Interviewer: One lysine, in a loop of this cold shock domain-containing protein, is surrounded by side chains from the CDR1, CDR3 and framework of a designed nanobody.

The target is: MPQGKIKKLTDKGFGFIETETGDLFFHLSAIRDGSFEQLYEGQTVEFESGQGPKGPRAEWVKAVD

The starting nanobody is: QVQLVESGGGMVQPGGSLRLSCAASGFTSGISLMHWVRRAPGKGPEWVSTILNDVPWRYYADSVKGRFTISRDNAKNTLYLQMNSLKPEDTALYYCAKEELYYDPERPTKTYWGQGTQVTVSS

The two are predicted to dock like this:
Amino acid sequence: MPQGKIKKLTDKGFGFIETETGDLFFHLSAIRDGSFEQLYEGQTVEFESGQGPKGPRAEWVKAVD
Amino acid sequence: QVQLVESGGGMVQPGGSLRLSCAASGFTSGISLMHWVRRAPGKGPEWVSTILNDVPWRYYADSVKGRFTISRDNAKNTLYLQMNSLKPEDTALYYCAKEELYYDPERPTKTYWGQGTQVTVSS
């Protein structure tokens, strides 16, 4: 289970997770078991990264309870 | 209504440089990712680079890091790809894409594609 910390949240529905390989983009549609408004910077999350034709991003993001 | 027109391709020798442009017109509100994606002859799409229009966030494929630089000019609504130290394996049709993001978890993103500009790197 990869874990990272939320590095940045924007008021536009996307953010970045700080990971061992760098910052990873996520869009609010990738959030599991919660909403974008419940997240905070510095929060530990689980995530799965993926890479499609539009590059790397978190495929899902879940707050560690 | 969104249109993307790439330009700046051509033939160049290995080690050379080119700068690609992608002029965007039409719908301009909201937040977007802008991408460069390439297709080599007989191959599927390969992601090259991504830039976000509101924050200083840029990503590159490992195969181009240190050689390519993505940038944008928001006043001209234009995306650029500076390509240095070009190699024969960079030969491809280069597309720009605009991925619009919505503040709505139930609304899928919308991606617009250009027609591509050809880059050929050969001796």

How should we read the results?

Designer: Every structure and binding outcome here is a computational estimate, and none has been measured. Each variant makes substitutions in the nanobody and is compared with the current lead, initially the starting design. Numbering is sequential along each chain.

Interviewer: Take Tyr59Trp/Glu99Met. Tyr59 in CDR2 hydrogen-bonds to the target's Asp23 backbone, while Glu99 in CDR3 forms salt bridges with that lysine, Lys54, and with target Arg57.

Designer: The calculation strongly disfavors it and finds no reliable binding arrangement. Methionine cannot form salt bridges, a plausible cause, though Trp59 may contribute.

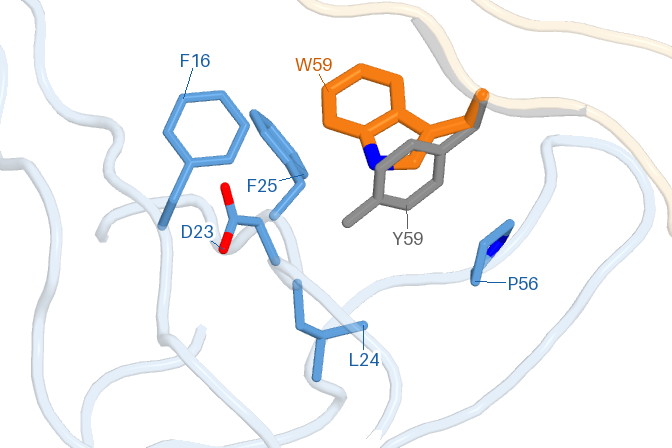
Tyr59Trp overlaid on the earlier pose near target Phe16 and Asp23, with the old side chain gray, the new orange and target residues blue. In every panel, a dashed line is a polar contact in that particular model; a bond that most other predictions lack is treated as absent in the text.

Interviewer: And Thr50Trp/Tyr103Asp? Thr50 in CDR2 grazes target Lys54. Tyr103 in CDR3 lies against target Asp11, Lys12, Gly13 and Leu28, and hydrogen-bonds to Glu37.

Designer: This is predicted to bind more weakly. Trp50 reaches target Phe16 and Phe25, but Asp103 keeps only Lys12. Nanobody Glu99 and Thr111 also lose their bonds to Lys54, and new ones from Thr109 apparently don't compensate.

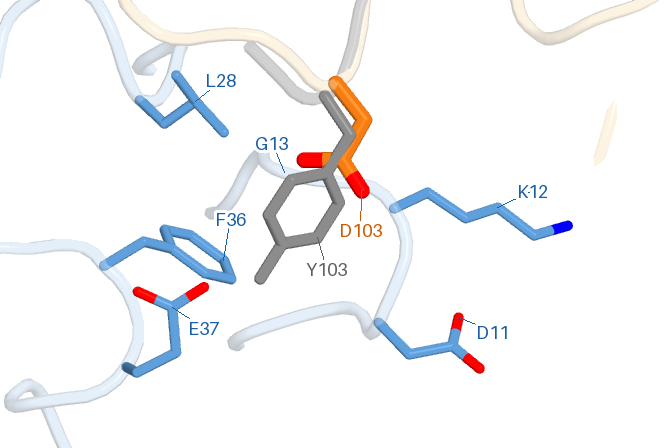
Tyr103Asp near target Lys12, Leu28 and Glu37.

Interviewer: What about Ile31Val/Tyr103Arg? Ile31 in CDR1 touches target Lys12 and Phe14.

Designer: The predicted effect is neutral, so the current lead stays. Valine keeps both contacts. Arginine touches Lys12 and forms a salt bridge with target Glu37, perhaps offsetting the lost ring.

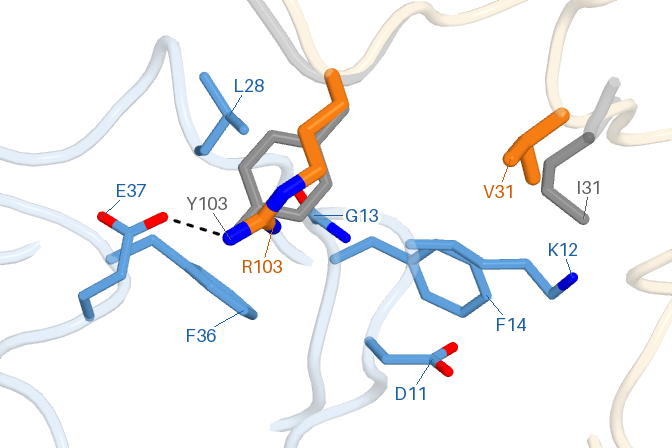
Ile31Val/Tyr103Arg near target Lys12, Phe14 and Glu37.

Interviewer: Tyr59Leu/Thr109Asp replaces the tyrosine bonded to target Asp23 and a CDR3 threonine that brushes Lys54. What happens?

Designer: It is predicted to be harmless, but isn't kept. Leu59 makes no lasting contact and Asp109 only skims target His27 and Ser29, suggesting the Asp23 bond is dispensable.

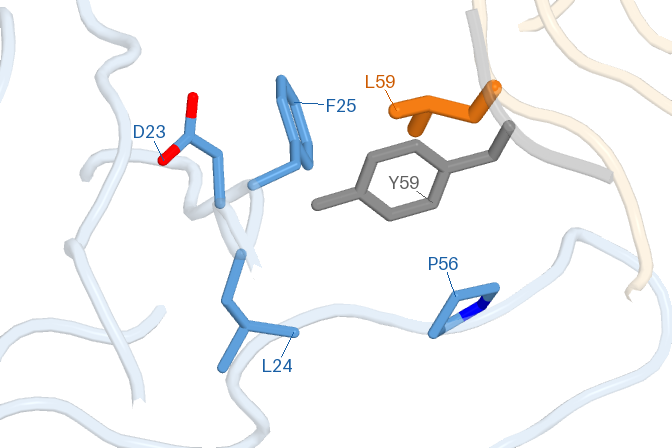
Tyr59Leu beside target Asp23 and Phe25.

Interviewer: His35 in CDR1 rests against target Lys54, as Glu99 does. How does His35Tyr/Glu99Gln fare?

Designer: Predicted binding is far weaker, with no dependable complex. Glutamine has glutamate's shape without its charge, so the salt bridges may be what is missing.

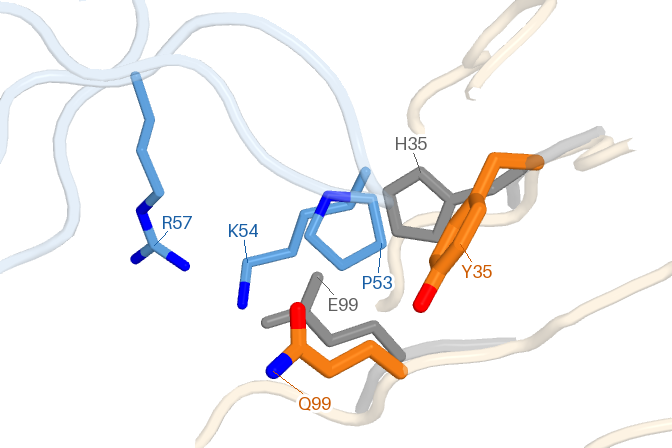
His35Tyr/Glu99Gln near target Lys54 and Arg57.

Interviewer: And His35Gln/Glu99Gln, at the same positions?

Designer: It is heavily disfavored by the calculation, and its placement is uncertain. Avoiding a bulky ring at 35 brings no rescue, so crowding alone seems an unlikely explanation.

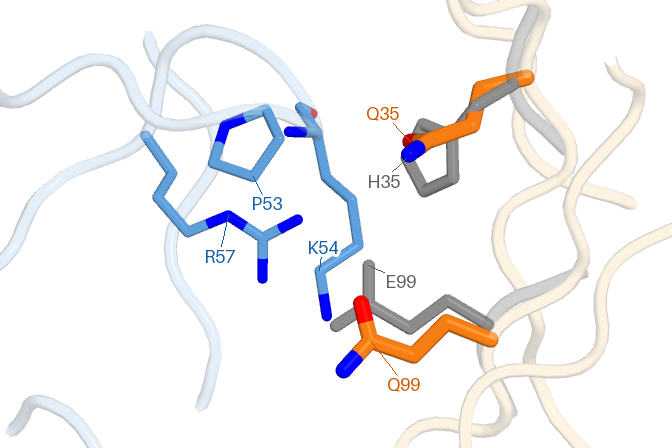
His35Gln/Glu99Gln overlaid on the earlier pose, near target Lys54 and Arg57.

Interviewer: What if that pair becomes His35Trp/Glu99Asp?

Designer: The predicted effect is strongly negative, again without a trustworthy structure. Aspartate keeps the charge but may fall short of the target's basic side chains, or tryptophan may obstruct them.

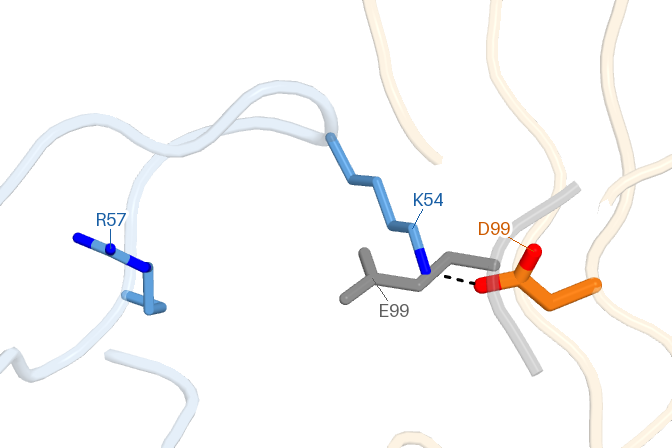
Glu99Asp with target Lys54 and Arg57.

Interviewer: His35Tyr/Leu101Gln also involves a CDR3 leucine nestled against target Phe14, Phe25 and His27. What is the result?

Designer: It is predicted to bind much more weakly, and no clear arrangement emerges. A polar amide probably suits that aromatic patch poorly, although Tyr35 could share responsibility.

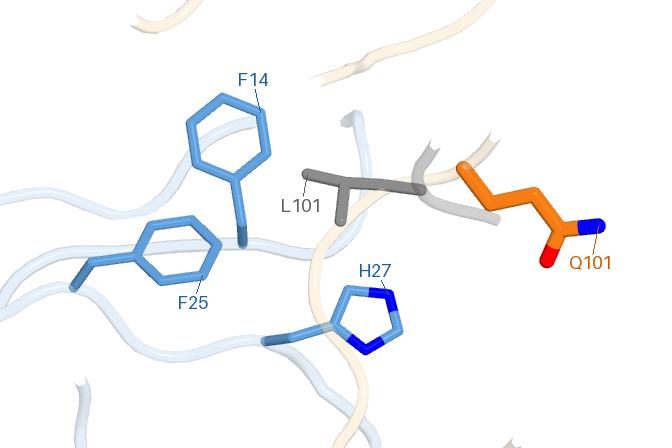
Leu101Gln overlaid on the earlier pose, near target Phe14, Phe25 and His27.

Interviewer: How about Ile31Val/Pro105Glu? Pro105 in CDR3 touches target Leu28.

Designer: The calculation is essentially indifferent, and the current lead stands. Val31 still meets target Lys12 and Phe14, and Glu105 meets Leu28. Its closeness to the target's like-charged Glu37 has no evident cost.

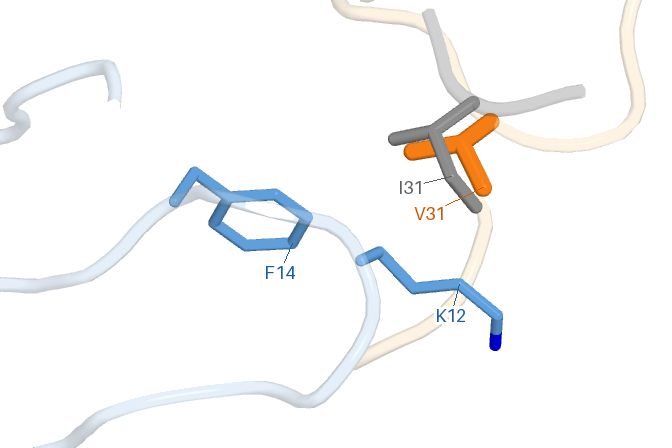
Ile31Val beside target Lys12 and Phe14.

Interviewer: And Leu33Trp/His35Gln in CDR1, where the original residues contact target Phe25 and Lys54, respectively?

Designer: That is predicted to be very harmful. There are no reliable contacts to explain it, but tryptophan may be too large, or the histidine may be missed.

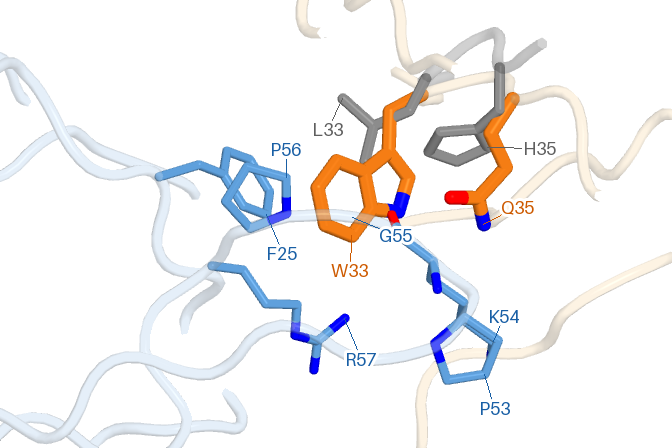
Leu33Trp/His35Gln near target Phe25 and Lys54.

Interviewer: In CDR2, Leu52 touches target Phe14 and Phe16, and Trp57 touches Phe16. What does Leu52Phe/Trp57Asn do?

Designer: It is predicted to bind more tightly and becomes the current lead. Phe52 spans target Phe14, Phe16 and Phe25, while Asn57 retains Phe16. Nanobody Trp47, Val55 and Tyr103 gain target Pro53, Lys8 and Phe36, respectively. Fuller aromatic packing is a likely reason, though neither substitution is tested alone.

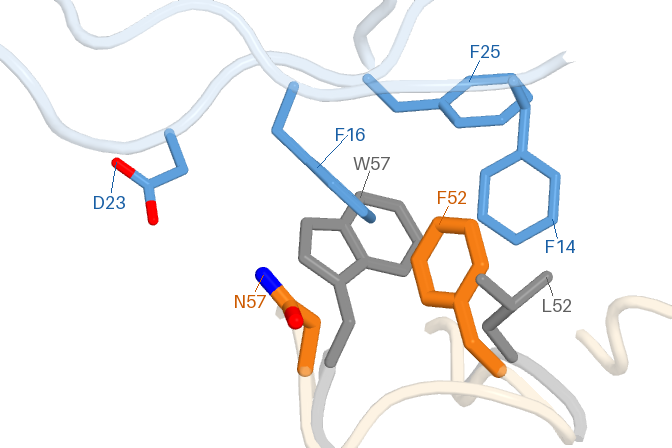
Leu52Phe/Trp57Asn with target Phe14, Phe16 and Phe25.

Interviewer: Phe52Thr/Tyr102Ile changes that new ring and a CDR3 residue whose backbone hydrogen-bonds to target His27. How does it compare?

Designer: The calculation disfavors it sharply and cannot place it with confidence. Threonine is probably too small to cover the phenylalanines, and isoleucine might also disturb the loop.

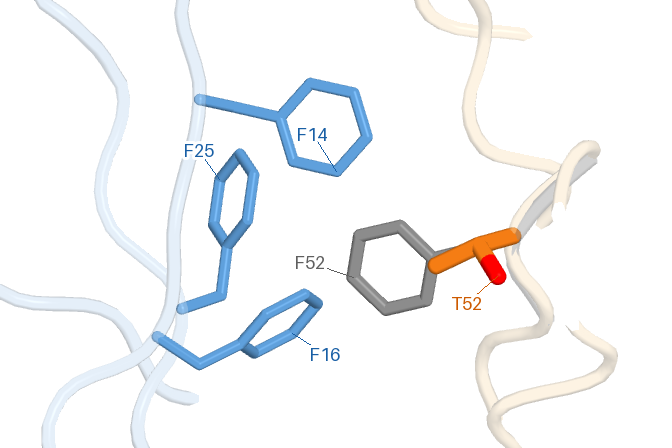
Phe52Thr overlaid on the earlier pose, near target Phe14, Phe16 and Phe25.

Interviewer: What of His35Trp/Phe52Asp, at the contacts with target Lys54 and those phenylalanines?

Designer: Much weaker binding is predicted, with no settled geometry. Burying a carboxylate against aromatic rings is generally costly, and Trp35 may add crowding.

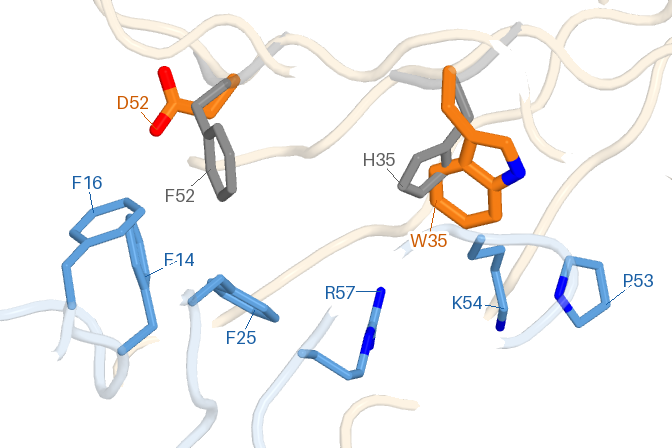
His35Trp/Phe52Asp overlaid on the earlier pose, near target Phe16, Phe25 and Lys54.

Interviewer: And Tyr103Lys/Thr111Asn? Tyr103 stretches from target Asp11 to Glu37, while Thr111 in CDR3 touches and hydrogen-bonds to Lys54.

Designer: The predicted effect is negative. Lys103 bonds to the Asp11 backbone and touches Lys12 but, unlike arginine, misses Glu37. Asn111 keeps only the hydrogen bond, and Phe52 loses target Phe14. These losses probably add up.

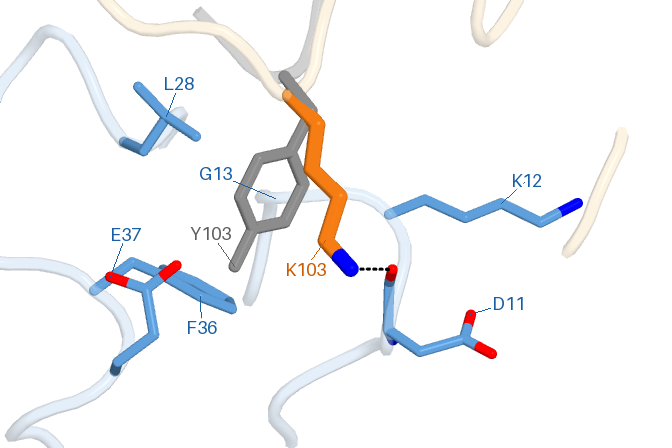
Tyr103Lys near target Asp11, Lys12 and Glu37.

Interviewer: Phe52Asp/Tyr103Glu replaces the rings facing the target's phenylalanines and Glu37. What follows?

Designer: It is predicted to be severely harmful, leaving no credible complex. One acid would face a hydrophobic surface, and the other may be repelled by target Asp11 and Glu37.

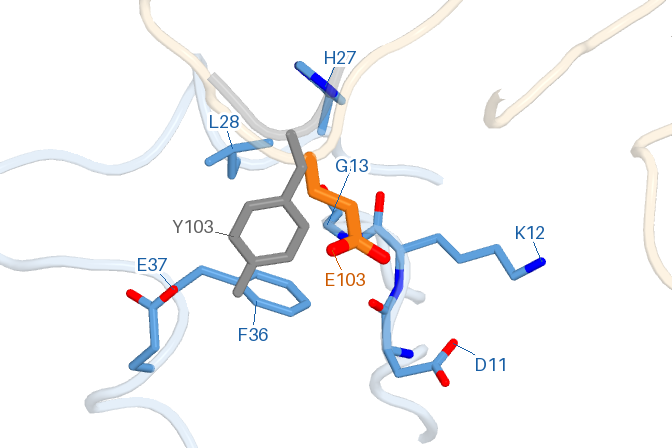
Tyr103Glu overlaid on the earlier pose, near target Asp11, Lys12 and Glu37.

Interviewer: How does His35Tyr/Thr111Gln do, given that both original residues contact target Lys54?

Designer: The calculation disfavors it. Both replacements still touch Lys54, but the hydrogen bond from 111 disappears and Phe52 loses target Phe14. Mere contact with the lysine seems insufficient.

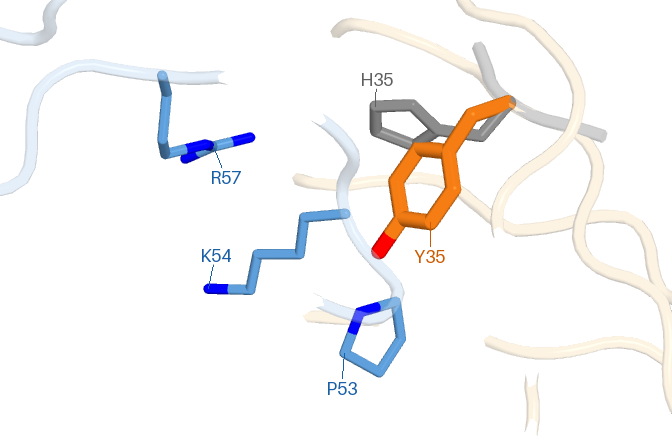
His35Tyr beside target Pro53, Lys54 and Arg57.

Interviewer: And Asn57Trp/Tyr102Pro? Asn57 touches target Phe16, and Tyr102 makes the backbone bond to His27.

Designer: It is predicted to bind more weakly. Trp57 spreads over target Lys8, Thr10, Phe14 and Phe16, and Pro102 keeps the bond. Nanobody Val55 and Trp47 lose contacts while Val37 and Trp113 gain some, so the contacts don't clearly explain this result.

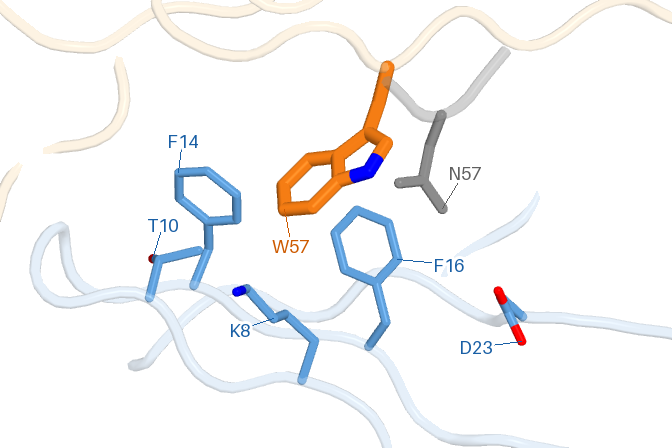
Asn57Trp near target Lys8, Thr10, Phe14 and Phe16.

Interviewer: What about Ile31Val/Asp54Tyr? Ile31 meets target Lys12 and Phe14, and the nanobody's Asp54 in CDR2 touches Lys12.

Designer: The predicted effect is positive, making this the current lead. Val31 keeps its contacts, while Tyr54 hydrogen-bonds to target Asp11 and lies against Lys12 and Phe14. Tyr59 loses its bond to target Asp23. Tyr54 seems the likelier contributor, since Val31 also appears in neutral variants, but it isn't isolated.

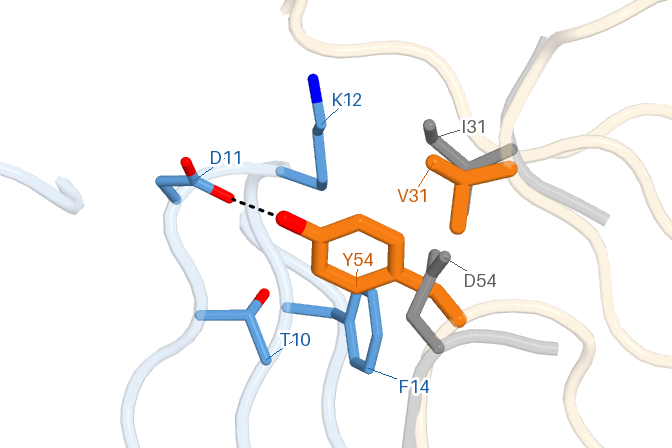
Ile31Val/Asp54Tyr near target Asp11, Lys12 and Phe14.

Interviewer: Which design is best overall?

Designer: The one carrying Ile31Val/Leu52Phe/Asp54Tyr/Trp57Asn. The calculation strongly favors it over the start, with moderate confidence in its interface.

Its sequence is: QVQLVESGGGMVQPGGSLRLSCAASGFTSGVSLMHWVRRAPGKGPEWVSTIFNYVPNRYYADSVKGRFTISRDNAKNTLYLQMNSLKPEDTALYYCAKEELYYDPERPTKTYWGQGTQVTVSS

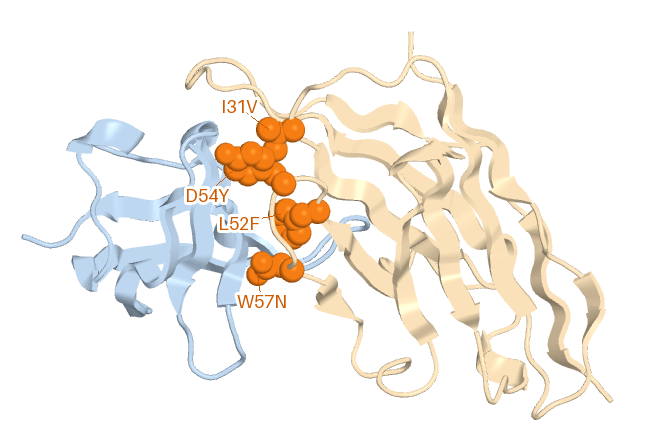
The final complex, with the target pale blue, the nanobody pale orange and side chains that differ from the start as orange spheres.

Interviewer: So what does this target want from a binder?

Designer: The predictions favor hydrophobic cover for its Phe14, Phe16 and Phe25, supplied by nanobody Leu33, Phe52 and Leu101. Around target Lys54, they favor keeping His35, Trp47, the hydrogen-bonding Thr111 and Glu99, whose charge also pairs with target Arg57. Tyrosines at nanobody positions 54 and 103 combine packing with hydrogen bonds to target Asp11 and Glu37, and arginine appears tolerable at 103. Nanobody positions 31, 59, 105 and 109 seem to allow some variation.

Because substitutions come in pairs, these individual preferences are inferences. Still, the predictions argue against acids at 52 or 103, a small polar residue at 52, a polar one at 101, replacing His35, and neutralizing or shortening Glu99.